# Fitting a nanobody to an acyl carrier protein

The target site on this Marinomonas acyl carrier protein mixes exposed hydrocarbon side chains with acidic ones. A binder faces the problem of covering the oily groups without stripping water from charges that it cannot pair.

Target sequence: MKNITRNEIRALIREILEKNNDTNHIGDDDALISSGRLDSLDIAELMIYLQDEYGINTANSDPDFYNKLDSIESITQYINQHN

Starting nanobody (VHH): QVQLVESGGRLVQTGGSLRLSCAASGDTFSDYDVGWFRQAPGKEREFVAAINSDGSRTYYADSVAGRFTISRDNAKNTVALQMNSLKPEDTAIYYCAAFPLDDDGSLIFYWGQGTQVTVSS

Here is the predicted structure of the unmutated complex.
């Protein structure tokens, strides 16, 4: 159950990084937004994915929300807490 | 604080073309990534296209890829959406949005009021 969600998020993040020509290793705890590996378009794509796939309203619902999206692990935990 | 105004929405025939414009006031678009979204009646707002601050990168939803083109003119402080080969399913209110990152890494969306596009069969 939880592993399926994490694997989906890993796949999404790796696809985004490939489009950005970022071939560096990415572990589940590695920073995405604060490291600059994802730009604002990538973050928007992630937010829309979360809304479409998990029914999570990500726009302006929590001012600290984006700090909770800074890794594959954090994203997975956020989904599990809201779905 | 940026304020966004969409324009150009109207009634068009299937197969037609339309160009939407998003103008910013109170600030300049050159510091923002910009996206177009749309909302059809009874549906959630969906992503259409986005362009980064210098215009070097674009992204399109699969439903519009090859038919729509996003562009920006930072000298005129505008972003445009050229819509070709329009279909009835493209009928929606179209919104532009600006995506600034805050100093602390927060993403804040600034939304326009929307412009109605209606595609008749």
């Amino acid at each position: 159950m939880k592993n399926i969600t994490r694997n989906e998020i890993r796949a999404l993040i790796r696809e985004i990084l490939e489009k950005n020509n970022d071939t560096n290793h990415i572990g589940d705890d590695d920073a995405l937004i604060s490291s600059g590996r994802l730009d604002s378009l990538d973050i928007a794509e992630l937010m829309i994915y979360l809304q479409d796939e998990y029914g999570i309203n990500t726009a302006n619902s929590d001012p600290d929300f984006y700090n909770k999206l800074d890794s594959i692990e954090s994203i997975t935990q956020y989904i599990n807490q809201h779905n | 604080q940026v304020q966004l105004v969409e324009s150009g929405g109207r009634l068009v025939q299937t197969g037609g073309s339309l160009r939407l414009s998003c103008a910013a006031s109170g600030d300049t678009f050159s510091d923002y990534d910009v996206g177009w979204f749309r909302q059809a009646p009874g549906k959630e707002r969906e992503f259409v296209a986005a362009i980064n601050s210098d215009g070097s990168r674009t992204y399109y939803a699969d439903s519009v890829a090859g038919r729509f083109t996003i562009s920006r003119d930072n000298a005129k402080n505008t972003v445009a959406l050229q819509m070709n080969s329009l279909k009835p399913e493209d009928t929606a209110i179209y919104y532009c949005a600006a995506f600034p990152l805050d100093d602390d890494g927060s993403l804040i969306f600034y939304w326009g009021q929307g412009t109605q596009v209606t595609v008749s069969s």

Residues are numbered sequentially along each chain, not by an antibody scheme. All structures and outcomes here are computed rather than measured, so real binding may differ.

## Round 1: p.Ile51Asp

Ile51, in the binder's CDR2, only grazes target Leu41. What does aspartate do here?

Prediction: The variant ranks lower, and the starting sequence remains the working design. No reliable pose emerges. This position usually faces a nanobody's core, so a charge may disturb the fold.

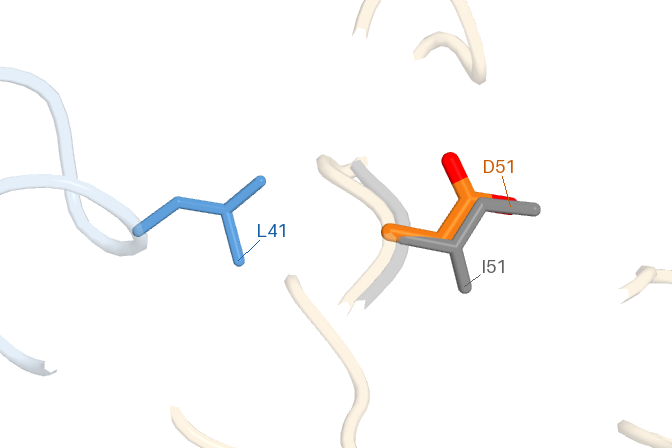
p.Ile51Asp overlaid on the earlier pose, with the old side chain gray, the new one orange and target Leu41 blue. Only one of the repeated predictions is pictured each time, with dashes for its possible hydrogen bonds; the text goes by what most predictions agree on, which may be fewer bonds.

## Round 2: p.Leu101Glu

Leu101, in the binder's CDR3, rests against target Ser40. How does glutamate compare?

Prediction: The calculation disfavors it, and leucine stays. The complex cannot be placed with confidence, but repulsion from the acidic target is a plausible cause.

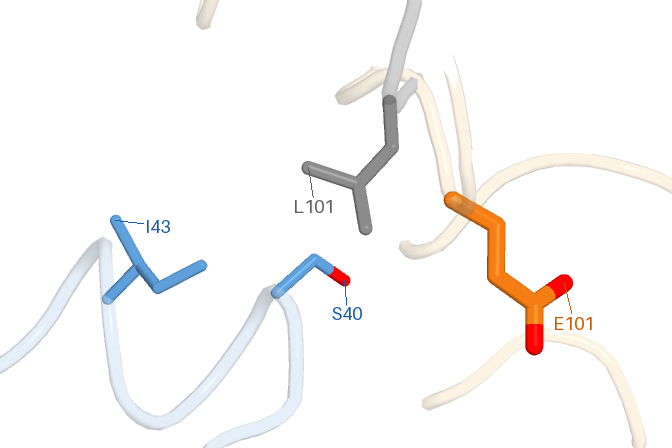
p.Leu101Glu overlaid on the earlier pose, with target Ser40 and Ile43.

## Round 3: p.Phe99Glu

The binder's CDR3 residue Phe99 lies against target Ser40, Leu41 and Ala44. What follows from exchanging its ring for a carboxylate?

Prediction: Predicted binding is reduced, so phenylalanine is kept. The pose is uncertain; burying a charge against this largely nonpolar patch is probably costly.

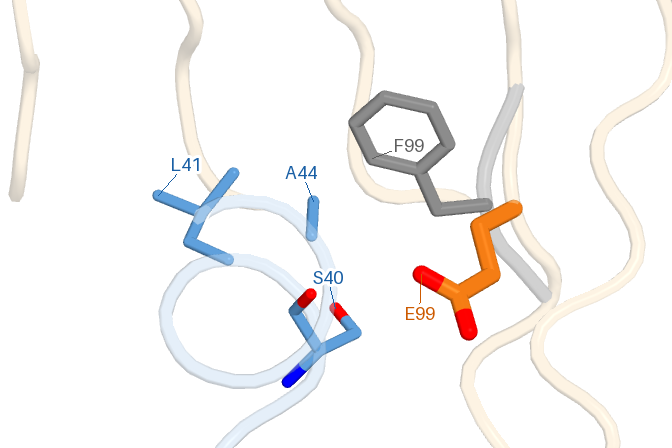
p.Phe99Glu overlaid on the earlier pose, with target Ser40, Leu41 and Ala44.

## Round 4: p.Ser106Asn

Ser106 in CDR3 brushes target Pro63 and Tyr66. What does a longer polar side chain change?

Prediction: The modelled interaction gets much stronger, and Asn106 enters the working design. It hydrogen-bonds to target Asn67, probably because the amide reaches farther than serine's hydroxyl. Elsewhere, binder Tyr59 gains a hydrogen bond to target Lys19, and binder Phe109 settles against target Tyr66.

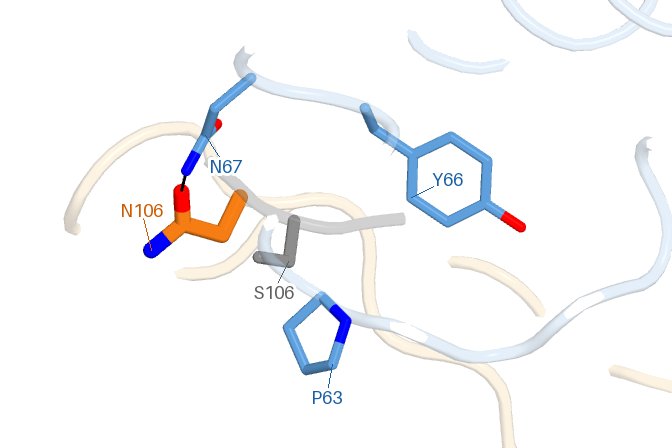
p.Ser106Asn with target Pro63, Tyr66 and Asn67.

## Round 5: p.Gly105Pro

Neighbouring Gly105 in CDR3 makes only glancing contact with target Ile33. How does the loop take a proline?

Prediction: The variant ranks far lower, and glycine stays. There is no dependable pose to inspect. Proline restricts the backbone and may forbid a turn that glycine allows.

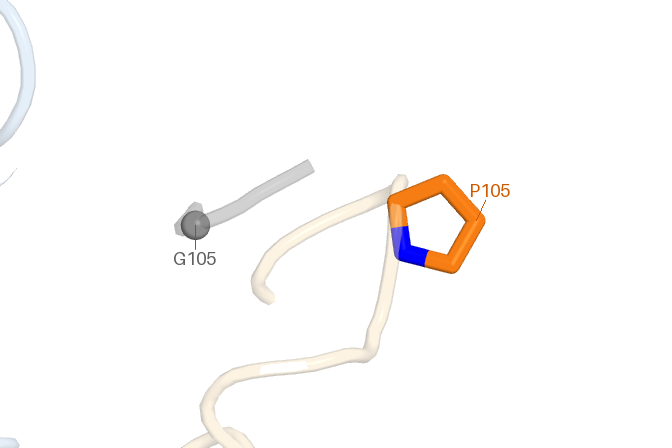
p.Gly105Pro overlaid on the earlier pose, with no target residue near enough to draw.

## Round 6: p.Phe99Arg

Binder Phe99 still covers target Ser40, Leu41 and Ala44. On an acidic target, how does a positive charge fare here?

Prediction: Arginine is predicted to impair binding greatly and is not kept. No trustworthy pose results. With both charges disfavored, this patch appears to call for a nonpolar partner, whatever the target's net charge.

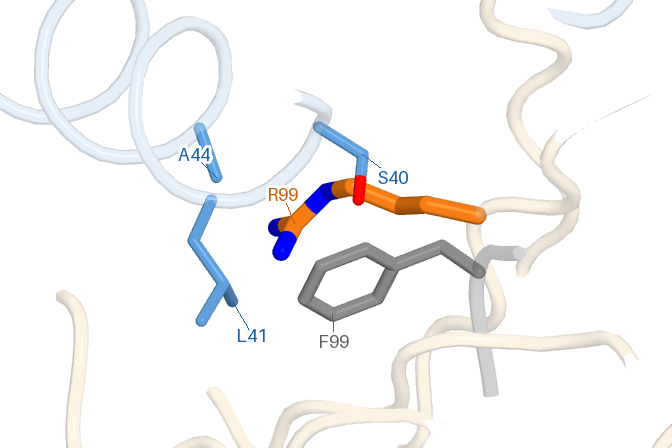
p.Phe99Arg with target Ser40, Leu41 and Ala44.

## Round 7: p.Tyr59Phe

Tyr59 in CDR2 hydrogen-bonds to target Lys19 and Glu45 and leans on Leu41 and Glu45. What happens without its hydroxyl?

Prediction: Predicted binding is essentially unchanged, and tyrosine stays. Phenylalanine preserves the ring's packing but loses the hydrogen bonds, while binder Phe99 loses contact with target Leu41. Those bonds may be worth little more than the bonds to water that they replace.

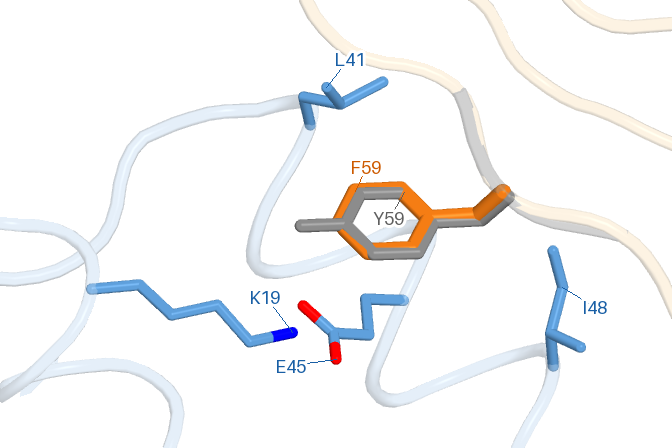
p.Tyr59Phe with target Lys19, Leu41, Glu45 and Ile48.

## Round 8: p.Asn52Ser

Asn52 in CDR2 presses against target Leu41. What is the effect of the smaller serine?

Prediction: The calculation favors it, and Ser52 is carried forward. Serine hardly reaches target Leu41, and binder Phe99 loses its contact there, so the contacts do not explain the gain. Removing a polar amide from beside a leucine may help.

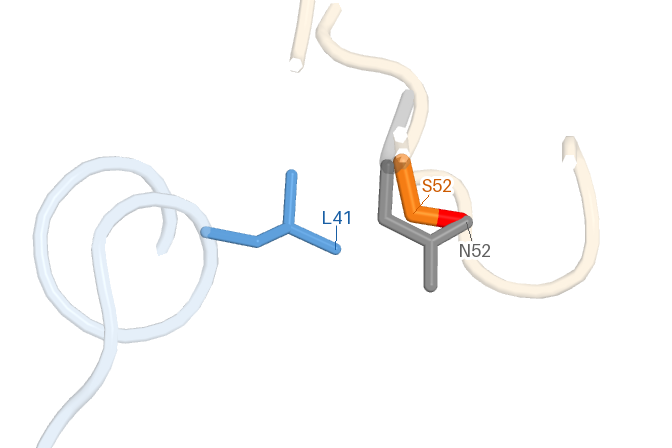
p.Asn52Ser with target Leu41.

## Round 9: p.Ile108Val

Ile108 in CDR3 has no persistent contact with the target. Does trimming one carbon matter?

Prediction: The variant ranks about level, and isoleucine remains. Valine also finds no lasting partner, suggesting that the missing carbon contributes little.

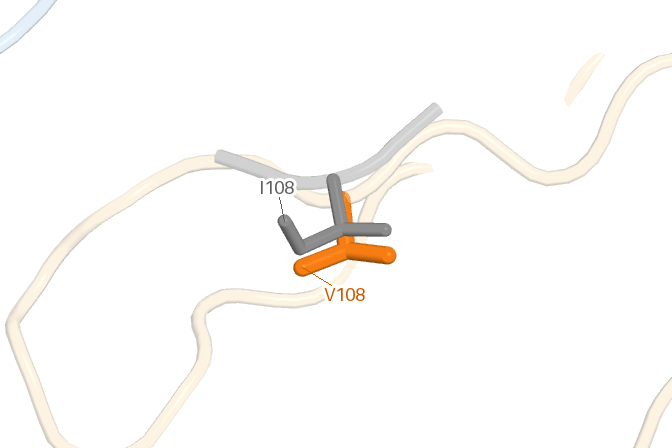
p.Ile108Val, with no target residue near enough to draw.

## Round 10: p.Pro100Val

Pro100 sits between Phe99 and Leu101 in CDR3 without consistently touching the target. What does valine do in its place?

Prediction: Predicted binding is improved, and Val100 joins the working design. Valine only skims target Ser40, but binder Ser52 and Phe99 now both pack against target Leu41. Releasing proline's backbone constraint may let the surrounding residues seat better.

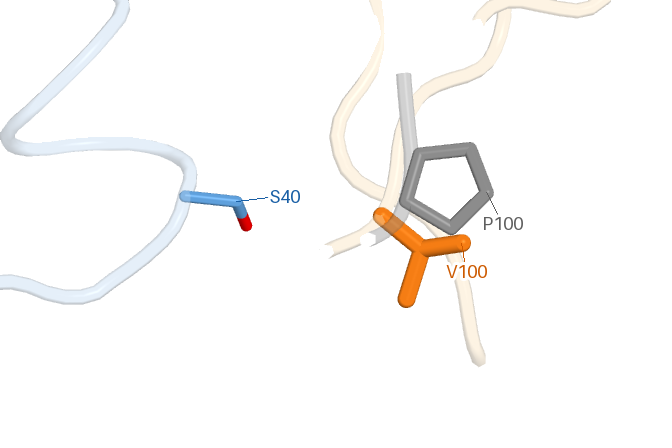
p.Pro100Val with target Ser40.

## Round 11: p.Tyr59Thr

Binder Tyr59 retains its hydrogen bonds to target Lys19 and Glu45 and its packing with Leu41 and Glu45. What if threonine replaces the whole ring?

Prediction: The modelled interaction is about as strong, and tyrosine is retained. Threonine just grazes target Glu45 and Ile48, while binder Asp33, Ser52 and Phe99 stop packing against target Leu41. The contacts do not explain why these losses cost so little.

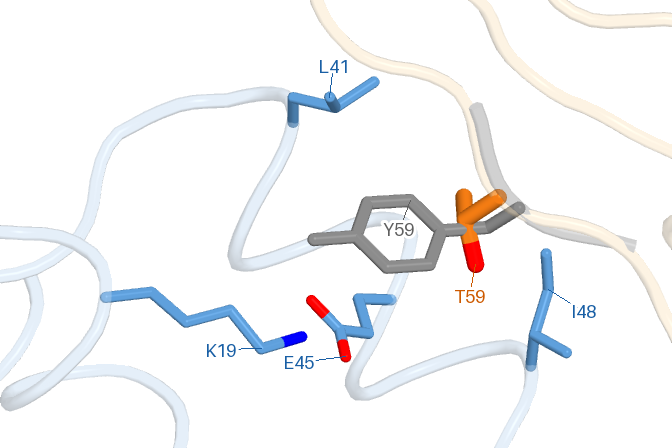
p.Tyr59Thr with target Lys19, Leu41, Glu45 and Ile48.

## Round 12: p.Ile108Leu

Binder Ile108 still lacks a regular partner on the target. What comes of moving its branch point?

Prediction: Predicted binding is about the same, so isoleucine stays. Leucine brushes target Pro63, apparently too lightly to matter.

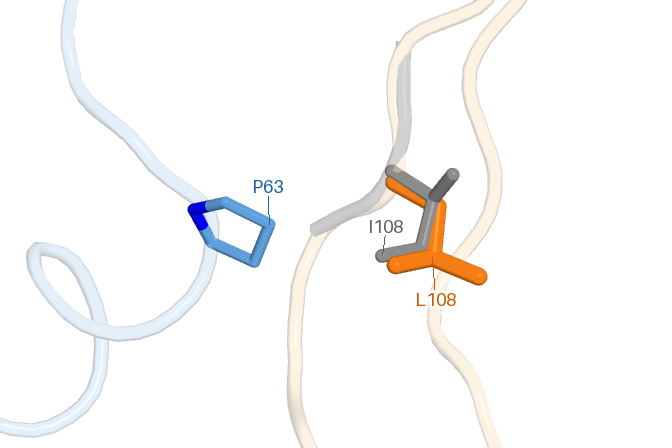
p.Ile108Leu with target Pro63.

## Round 13: p.Leu101His

Binder Leu101 now nestles among target Ile33, Asp39, Ser40 and Ile43. How does histidine fare there?

Prediction: It is strongly disfavored by the calculation, and leucine is kept. Histidine contacts only target Ile43; binder Phe99 loses target Leu41, and binder Phe109 loses target Met47. Together with the glutamate result, this suggests that polar groups poorly match a spot flanked by isoleucines.

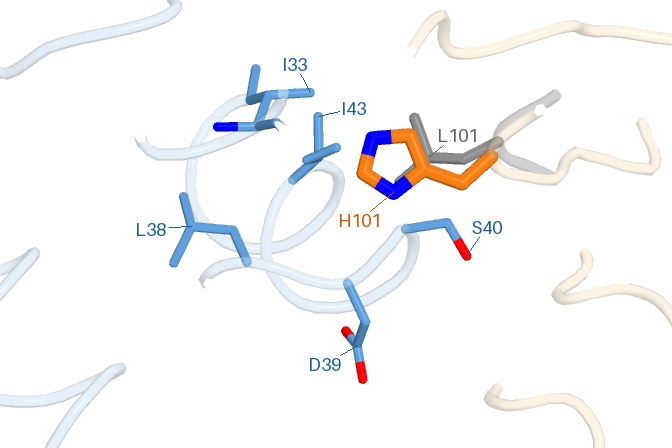
p.Leu101His with target Ile33, Leu38, Asp39, Ser40 and Ile43.

## Round 14: p.Ala50Ile

Ala50 in CDR2 lightly touches target Leu41 and Ala44. What does a larger hydrophobic side chain do?

Prediction: The variant ranks lower, and alanine stays. Isoleucine packs against target Leu41, Ala44 and Ile48, and binder Phe47 gains target Thr58 and Ala59, but binder Phe109 loses target Met47. The added bulk may shift the binder into a poorer overall fit despite the new contacts.

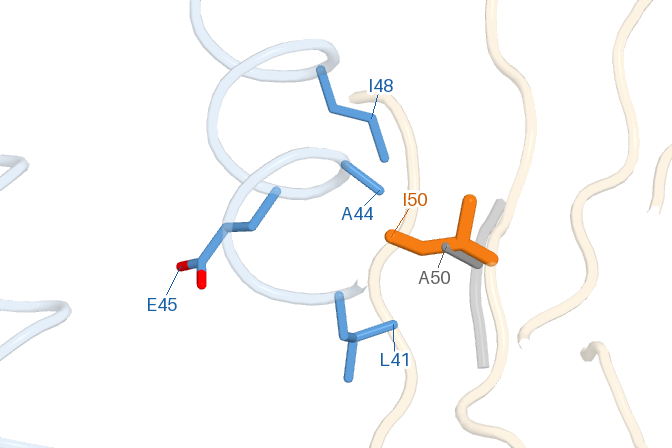
p.Ala50Ile with target Leu41, Ala44, Glu45 and Ile48.

## Round 15: p.Tyr59Trp

Binder Tyr59 bonds to target Lys19 and Glu45 while lying against Leu41 and Glu45. How does tryptophan compare?

Prediction: The modelled interaction gets much weaker, and tyrosine remains. Tryptophan keeps a hydrogen bond and packing with target Glu45 but loses Lys19 and Leu41; binder Ser52 also loses target Leu41. Since phenylalanine and threonine are tolerated, excess bulk is the likelier cause.

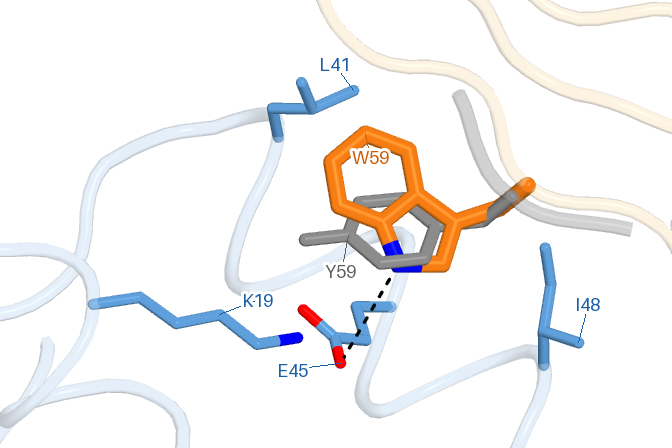
p.Tyr59Trp with target Lys19, Leu41, Glu45 and Ile48.

## Round 16: p.Ile108Val

Binder Ile108 remains without a stable target contact. With Val100 now in the same loop, what does this substitution do?

Prediction: The ranking again hardly moves, and isoleucine is kept. Valine makes no sustained contact either, consistent with a position peripheral to the interface.

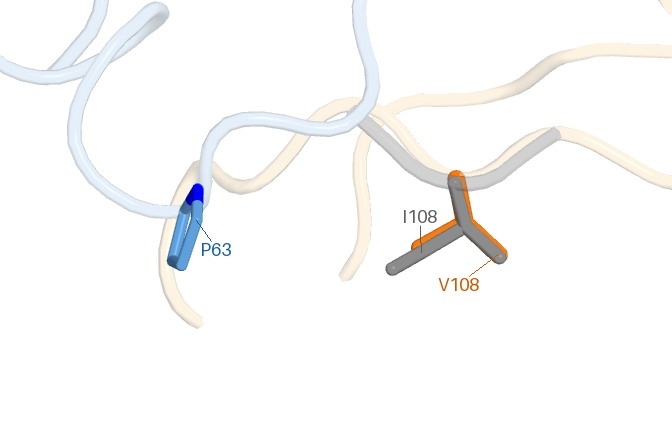
p.Ile108Val with target Pro63.

## What this target asks of a binder

The best design carries p.Asn52Ser/p.Pro100Val/p.Ser106Asn. It ranks far higher than the start, and its interface is predicted with confidence.

Final sequence: QVQLVESGGRLVQTGGSLRLSCAASGDTFSDYDVGWFRQAPGKEREFVAAISSDGSRTYYADSVAGRFTISRDNAKNTVALQMNSLKPEDTAIYYCAAFVLDDDGNLIFYWGQGTQVTVSS

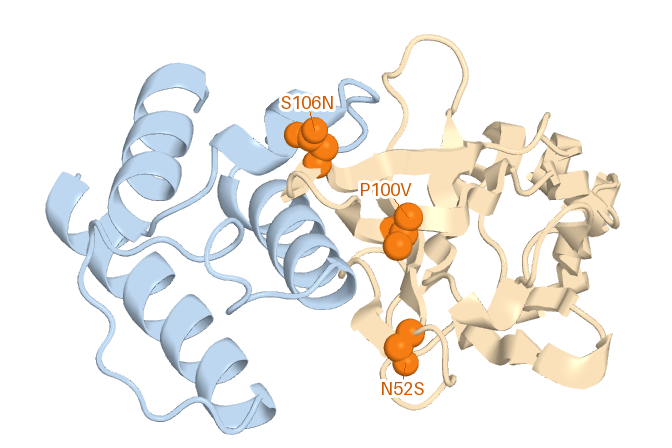
The final complex, with the target pale blue, the binder pale orange and the side chains of p.Asn52Ser/p.Pro100Val/p.Ser106Asn as orange spheres.

The predictions favor a hydrophobic cover over the target helix running through Ser40 to Ile48. Binder Phe99 and Leu101 supply it at one end, and every polar or charged replacement tried there is disfavored. Binder Phe47, Leu107 and Phe109 extend the cover, while binder Asp33 hydrogen-bonds to target Ser40 and binder Arg57 pairs with target Asp39 and Asp42. These further roles are modelled but untested by substitution.

Around this core, the calculation favors serine at binder position 52, valine at 100 and especially asparagine at 106, although its hydrogen bond to target Asn67 is not among the final contacts. Position 59 accepts tyrosine, phenylalanine or threonine, and 108 accepts isoleucine, leucine or valine.

The predictions argue against charge at binder position 99, polar groups at 101, aspartate at 51, proline at 105, and added bulk at 50 or 59.